# Mutating a minibinder against a Saprospirales peptidyl-prolyl isomerase

The target is a peptidyl-prolyl cis-trans isomerase from a Saprospirales bacterium, or possibly one domain of it.

Target sequence: MTKQQKMWYAMGVLIGTDFKGQGEATIDSESLLAGMTDVYAGNEKIAAEEAAQIVGDYRAQKMSVVGTAWLAENAKKEGVQSLPSGLQYKVLSKGDGAKKPVAADTVSTHYEGSLINGQVFDSSYKRGEPVAFPLNRVIAGWTEGIQLMTEGDTFEFYIPFNLGYGAQGAGNDIPPYATLIFKVELLGIE

The starting binder, 65 residues long: MKASKDRIIYLMQVAYLLDEYEKSGGSEEVLAEMKALMADYLRDTGDEAVFPALERYLEVVRELQ

Backbone model:
Amino acid sequence: MTKQQKMWYAMGVLIGTDFKGQGEATIDSESLLAGMTDVYAGNEKIAAEEAAQIVGDYRAQKMSVVGTAWLAENAKKEGVQSLPSGLQYKVLSKGDGAKKPVAADTVSTHYEGSLINGQVFDSSYKRGEPVAFPLNRVIAGWTEGIQLMTEGDTFEFYIPFNLGYGAQGAGNDIPPYATLIFKVELLGIE
Amino acid sequence: MKASKDRIIYLMQVAYLLDEYEKSGGSEEVLAEMKALMADYLRDTGDEAVFPALERYLEVVRELQ
């Protein structure tokens, strides 16, 4: 393999790794190559803006399907509780407290959030500062789930997209239709 | 509502207000609160990358109706 051939092969490895990480079991290499070839010939059948929309919509729908299947398997795991809303949770640790928050309370927490592919998108532990917020001003899965906790508890929540950031996601941090995993430590009710 | 300086909690606050905007049938008061929240977050953190155009968010929310 020449140096240039090695570079193009490495590009393909990065692209394939990305597709595989997003849940593609196979790729249509013929159609992919046709799109690239057509752009170079100046006769692409789909404008770049429309192509971005098509790819985005496909990836968003794939995320929803993968997330739904993931939640179905997660519900079978030991210790996981399923609620009528579709929210799932597992008790990781019980504290000494007796008081549960209500939706109108402000709570103080540590949290770690991740996607079902294992990618951690944030952790208050890494910043070293707990976070306080009105419990009725957050995503529905947190509003419902944290009311099940008492002070000192640590739960893990498994949040379907409709109880999270929905079809639109949230900026660059949360993709559309994302299923969320949140470990939440309830530090106090203010 | 005061904007959290925590990026993820701030994004949860935005998601909450988008839901309230939808439930209200497009309340001008909720829209004004959401714009104020976003402006406060930007002023406090300097983080512009979090703000896709407000109109696009509203279009996506309406399409889900």

The site on the target is an aromatic-rich pocket lined by Tyr111, Phe121, Phe133, Trp142, Tyr165 and Phe182. Around it lie Asp122, Arg127, Arg137 and a loop running from Gln168 to Ile174. The binder's first helix lies across the pocket, with its third helix beside that loop.

All structures here, and all gains, losses and ties in binding, are computational estimates rather than measurements. Each trial mutates the binder and is compared with the parent, meaning the best design so far.

## Trial 1: Ile8 and Ile9

The mutations under evaluation are isoleucine 8 to histidine and isoleucine 9 to arginine, and the result is a far looser predicted binder than the parent. Both positions are in the first helix. Ile8 packs against the target's Tyr111, Phe121, Asp122, Asp173 and Phe182 and makes a backbone hydrogen bond to Tyr165, while Ile9 meets Tyr111, Val131, Phe133 and Trp142.

The variant has no reliable docked structure. Burying polar or charged groups among these rings is probably costly, though the blame can't be divided between the mutations.

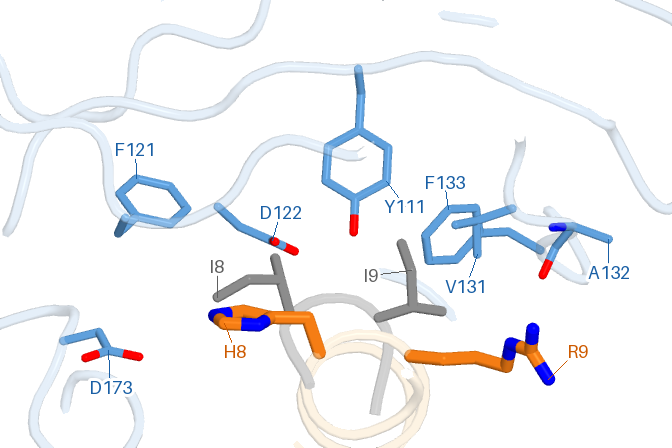
Isoleucine 8 to histidine and isoleucine 9 to arginine near the target's Tyr111, Phe121 and Phe133, with old side chains gray, new ones orange and target residues blue. Throughout, dashed lines are the polar contacts of just the one model drawn; the text counts only contacts that most of the models share.

## Trial 2: Ile9 and Gln13

The binder bearing isoleucine 9 to proline and glutamine 13 to phenylalanine is predicted to engage the target far less tightly than the parent does. Gln13, also in the first helix, only grazes the target's Arg137, and the variant can't be placed with confidence.

Proline is the natural suspect, since it lacks the backbone NH used in helical hydrogen bonding and can't fill space as isoleucine does. A contribution from Phe13 remains possible.

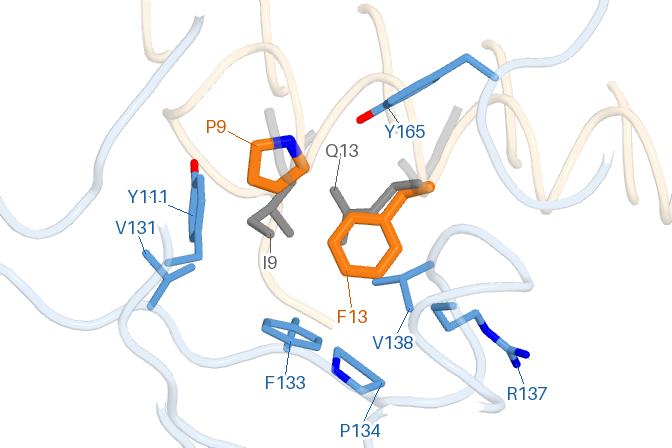
Isoleucine 9 to proline and glutamine 13 to phenylalanine, overlaid on the parent's pose near the target's Tyr111, Phe133 and Arg137.

## Trial 3: Ile9

Predicted affinity after isoleucine 9 to tryptophan stands far below the parent's. Again no dependable pose emerges, and this time a single mutation is responsible. Tryptophan is hydrophobic, but its double ring is probably too big for the space between the target's Tyr111, Val131, Phe133 and Trp142. Together, the variants at this position suggest a need for compact, nonpolar packing.

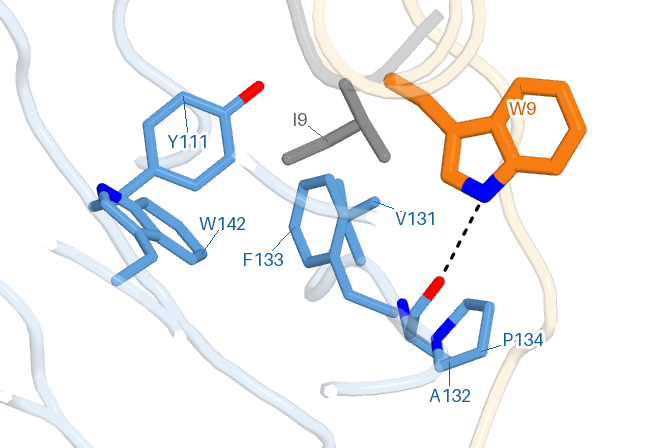
Isoleucine 9 to tryptophan among the target's Tyr111, Val131, Phe133 and Trp142.

## Trial 4: Leu18 and Ala53

In the variant with leucine 18 to phenylalanine and alanine 53 to valine, modelled binding is stronger than in the parent. Position 18, in the first helix, just brushes the target's Gln168 before and after. In the third helix, Ala53 has no steady target contact, whereas Val53 packs against Ala170 and Gly171. Meanwhile, the binder's Ile8 loses its packing with Phe182.

Valine's extra methyl groups plausibly help it reach a loop whose small residues allow a close approach, but neither mutation is tested alone. Both carry forward.

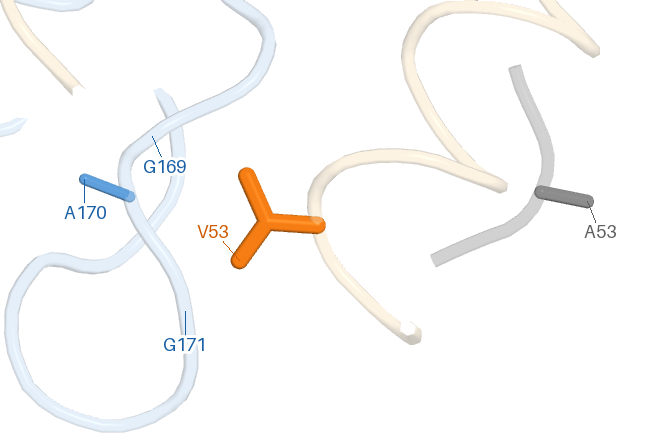
Alanine 53 to valine beside the target's Gly169, Ala170 and Gly171, with the old binder overlaid on the new pose.

## Trial 5: Asp6

For aspartate 6 to valine, the model expects binding to fall sharply. Asp6 sits in the loop before the first helix, where it hydrogen-bonds to the target's Tyr111, forms a salt bridge with Arg127 and packs against Val131. With valine, the binder has no convincing pose.

Valine removes a potential repulsion from the target's nearby Asp122, but it can make neither polar interaction. Those apparently matter more.

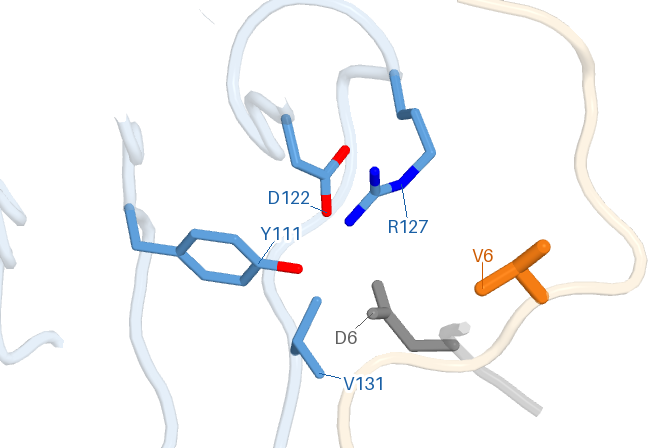
Aspartate 6 to valine, overlaid on the parent's pose near the target's Tyr111, Asp122, Arg127 and Val131.

## Trial 6: Arg56

Here it is arginine 56 to methionine being evaluated, and the result is about as tight a predicted binder as the parent. Arg56, in the third helix, only skims the target's Ala167, Gln168 and Pro176. Met56 packs against Gln168, while the binder's Val53 loses its packing with Gly171. The gain and loss may cancel, and the parent keeps arginine.

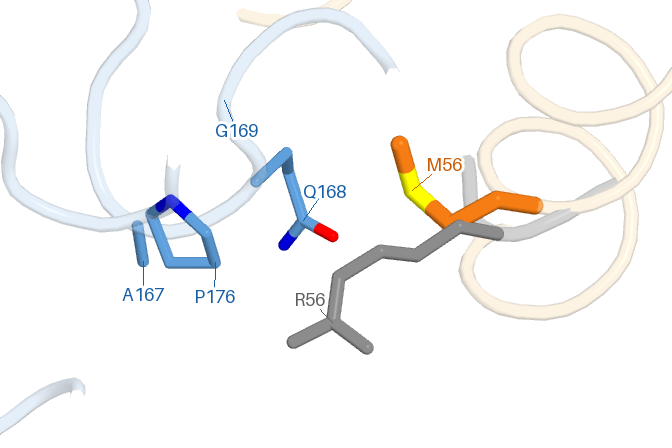
Arginine 56 to methionine near the target's Ala167, Gln168 and Pro176.

## Trial 7: Val60 and Glu63

The binder bearing valine 60 to alanine and glutamate 63 to arginine is predicted to engage the target more tightly than the parent does. Both are in the third helix. Position 60 grazes the target's Gln168 with either residue, and position 63 goes from no steady contact to a faint one with the target's Gln53.

Those contacts explain little. However, the binder's Ile8 regains packing with Phe182 and its Leu11 with Tyr165, so the first helix may be seated better. The mutations carry forward together, with no way to apportion credit.

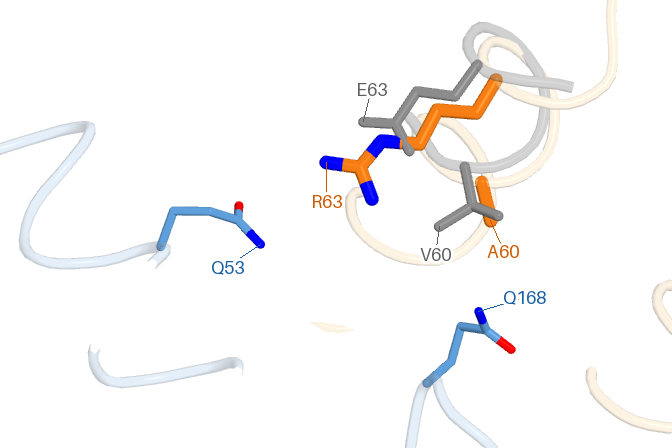
Valine 60 to alanine and glutamate 63 to arginine, with the target's Gln53 and Gln168.

## Trial 8: Arg7 and Arg56

Computed affinity after arginine 7 to histidine and arginine 56 to alanine lies far below the parent's. In the first helix, His7 hydrogen-bonds to the target's Asp173, which Arg7 hardly reaches in this parent. Arg56 by now packs against Gln168 and hydrogen-bonds to its backbone, and alanine keeps only a glancing contact.

The binder's Glu33 gains a salt bridge with the target's Arg137, but Asp6 and Ile8 lose packing with Tyr111, and Ile8 also with Phe182. Since methionine was tolerated at 56 in an earlier parent, side-chain length may matter there more than charge. His7 could also be responsible.

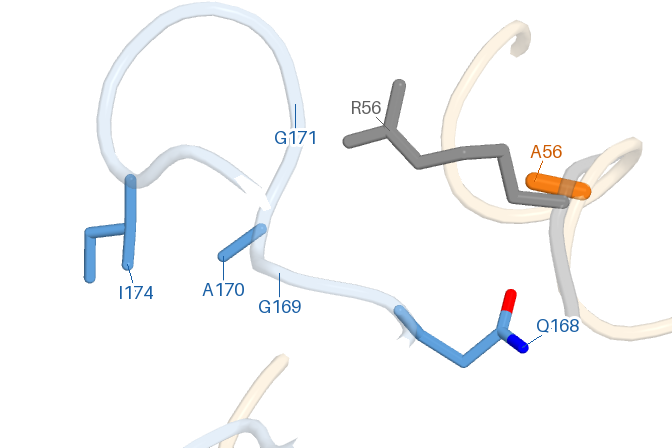
Arginine 56 to alanine beside the target's Gln168, Gly169 and Ala170.

## Trial 9: Met12

In the methionine 12 to tryptophan variant, predicted binding is much weaker than in the parent. Met12 reaches from the first helix into the pocket, contacting the target's Val138, Ile139, Trp142, Tyr165 and Phe182. No trustworthy complex is found with tryptophan, probably because a broad, rigid ring can't follow the path of a slim, flexible chain.

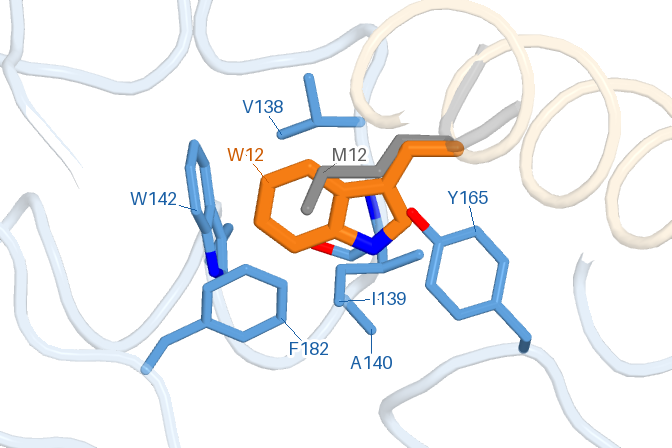
Methionine 12 to tryptophan, overlaid on the parent's pose among the target's Val138, Ile139, Trp142 and Tyr165.

## Trial 10: Met12

For methionine 12 to arginine, the model expects a steep drop in binding, and it can't dock the variant confidently. Arginine is long and flexible too, but it would bring a charged tip into methionine's largely nonpolar surroundings. Stripping water from that charge probably costs more than the pocket repays.

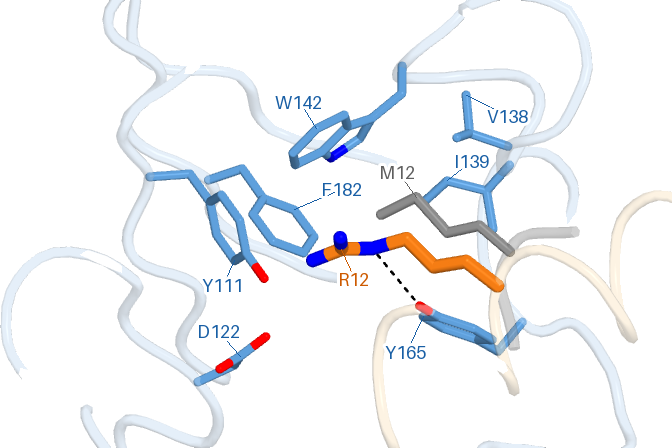
Methionine 12 to arginine near the target's Ile139, Trp142, Tyr165 and Phe182.

## Trial 11: Leu11

The mutation under evaluation is leucine 11 to arginine, which gives a looser predicted binder than the parent. Leu11, in the first helix, packs against the target's Tyr165 and Ala170. Arginine keeps that packing and adds a salt bridge with Asp173, as does the binder's Arg7.

However, the binder's Asp6 and Ile9 lose packing with the target's Tyr111. Salt bridges at an exposed rim often yield little because water competes, and these may come at the expense of fit in the pocket.

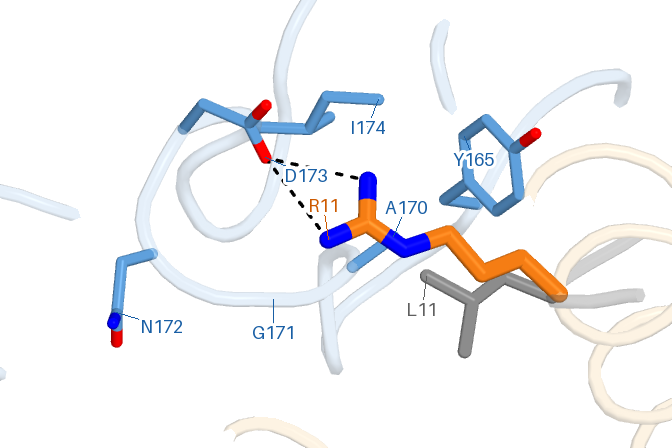
Leucine 11 to arginine near the target's Tyr165, Ala170 and Asp173.

## Trial 12: Leu11 and Glu55

The binder bearing leucine 11 to tyrosine and glutamate 55 to alanine is expected to engage the target about as tightly as the parent does. Tyr11 keeps leucine's packing with the target's Tyr165 and Ala170, suggesting room for a ring. Position 55, in the third helix, has no steady target contact either way. Neither mutation is kept.

The binder's Asp6 and Ile8 lose the same packing as in trial 8, so those losses alone don't account for that trial's large predicted drop.

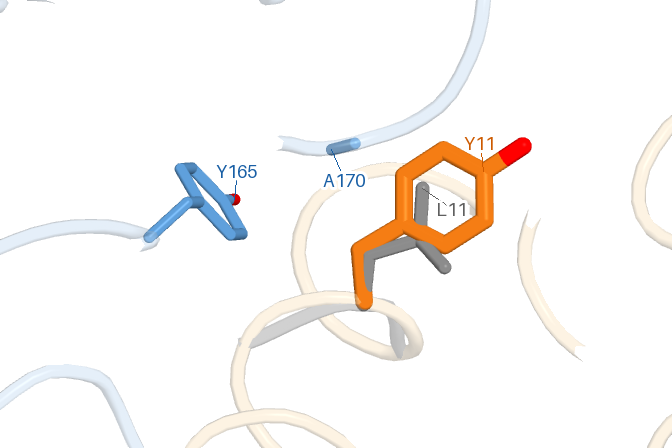
Leucine 11 to tyrosine beside the target's Tyr165 and Ala170.

## Trial 13: Leu42

Modelled affinity after leucine 42 to tyrosine stands above the parent's. Neither residue at this second-helix position makes steady contact with the target. Elsewhere, the binder's Asp6 loses packing with Tyr111 and its Leu11 with Tyr165, so the contacts don't explain the gain. An effect on the binder's own fold is possible, but that is a guess. Tyr42 carries forward.

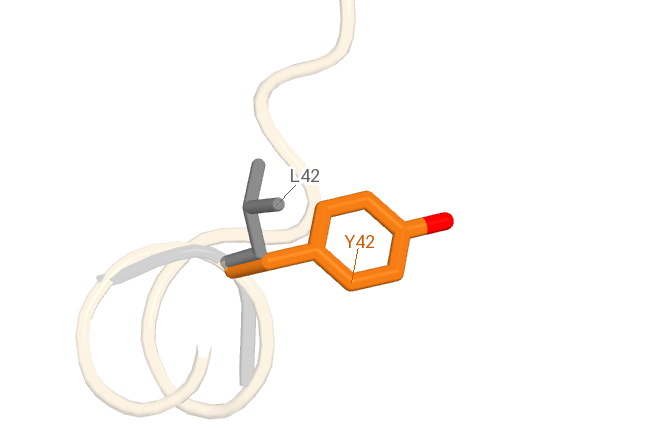
Leucine 42 to tyrosine, with no target residue close enough to be drawn.

## Trial 14: Leu11

In the leucine 11 to methionine variant, computed binding is stronger than in the parent. Leu11 now packs only against the target's Ala170, while Met11 reaches Tyr165 as well. The binder's Tyr57 also gains a hydrogen bond to the backbone of the target's Gly169.

Arginine and tyrosine reached both residues too, in an earlier parent, so reach can't be the whole story. Methionine may suit the gap by being both flexible and uncharged. It carries forward.

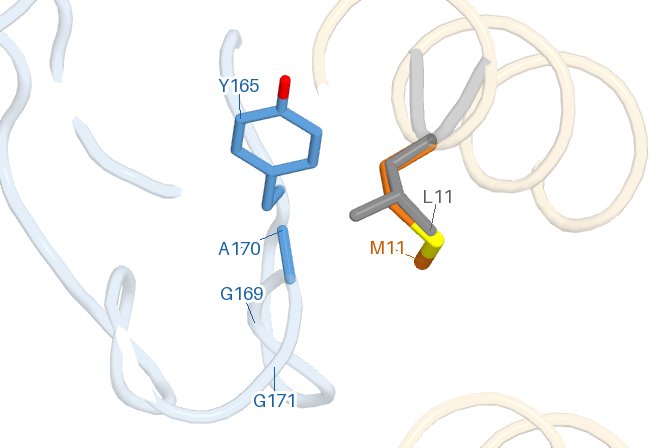
Leucine 11 to methionine near the target's Tyr165, Gly169 and Ala170.

## Trial 15: Met12 and Tyr57

For methionine 12 to lysine together with tyrosine 57 to aspartate, the model expects binding to fall a long way. No credible pose results. Lysine would put a charge in the pocket, as arginine did. In the third helix, aspartate is probably too short to reproduce Tyr57's packing against the target's Gln168 and its hydrogen bond to Gly169. Lys12 could explain the result by itself, so Tyr57's importance remains uncertain.

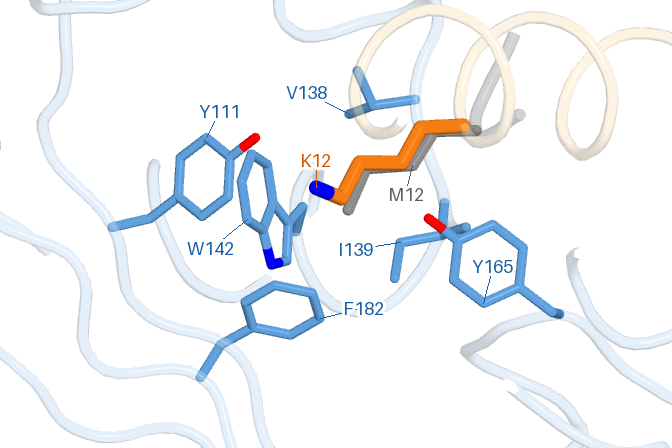
Methionine 12 to lysine, overlaid on the parent's pose among the target's Ile139, Trp142, Tyr165 and Phe182.

## Trial 16: Met12

It is methionine 12 to isoleucine being evaluated, and the result is a far looser predicted binder than the parent, without a reliable pose. Isoleucine is nonpolar and similar in volume, but it is shorter and branches next to the backbone. It may crowd the pocket entrance while falling short of the target's Trp142 and Phe182. Shape evidently matters here as well as hydrophobicity.

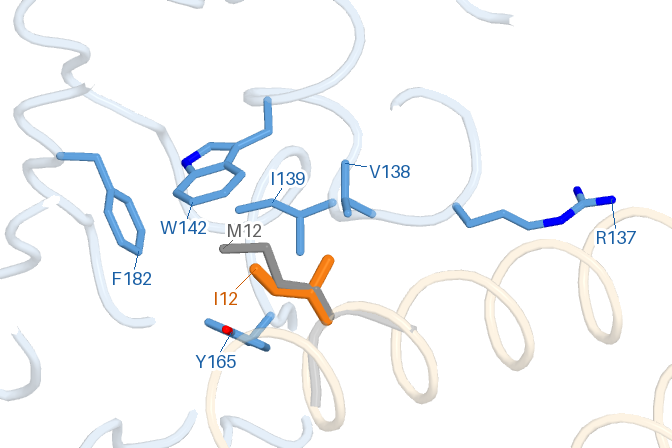
Methionine 12 to isoleucine, overlaid on the parent's pose among the target's Val138, Ile139, Trp142 and Phe182.

## The resulting design

The best design overall comes from trial 14: MKASKDRIIYMMQVAYLFDEYEKSGGSEEVLAEMKALMADYYRDTGDEAVFPVLERYLEAVRRLQ

It carries Met11, Phe18, Tyr42, Val53, Ala60 and Arg63. Its interface is modelled with confidence, and it is predicted to bind far better than the starting design.

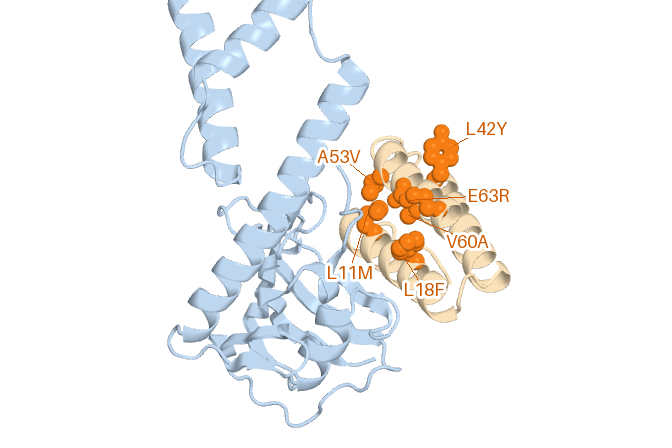
The final complex, with the target pale blue, the binder pale orange and side chains that differ from the start shown as orange spheres.

## What this target wants

The predictions favor keeping the binder's Ile8, Ile9 and Met12 in the aromatic pocket. Position 9 appears to need a compact hydrophobic side chain and position 12 a slim, unbranched, uncharged one, while the evidence for Ile8 comes from its contacts and a double mutant. They also favor Asp6 as a polar partner for the target's Tyr111 and Arg127.

Along the target's Tyr165 and the neighboring loop, the favored arrangement is methionine at binder position 11, valine at 53, a long side chain at 56 and tyrosine at 57, though only Met11 is shown to help on its own. The binder's Met1 and Tyr16 contact the target's Arg137 but are untested.

The predictions argue against charges or oversized rings in the pocket, proline at 9, branching at 12, and adding rim salt bridges at the expense of pocket packing.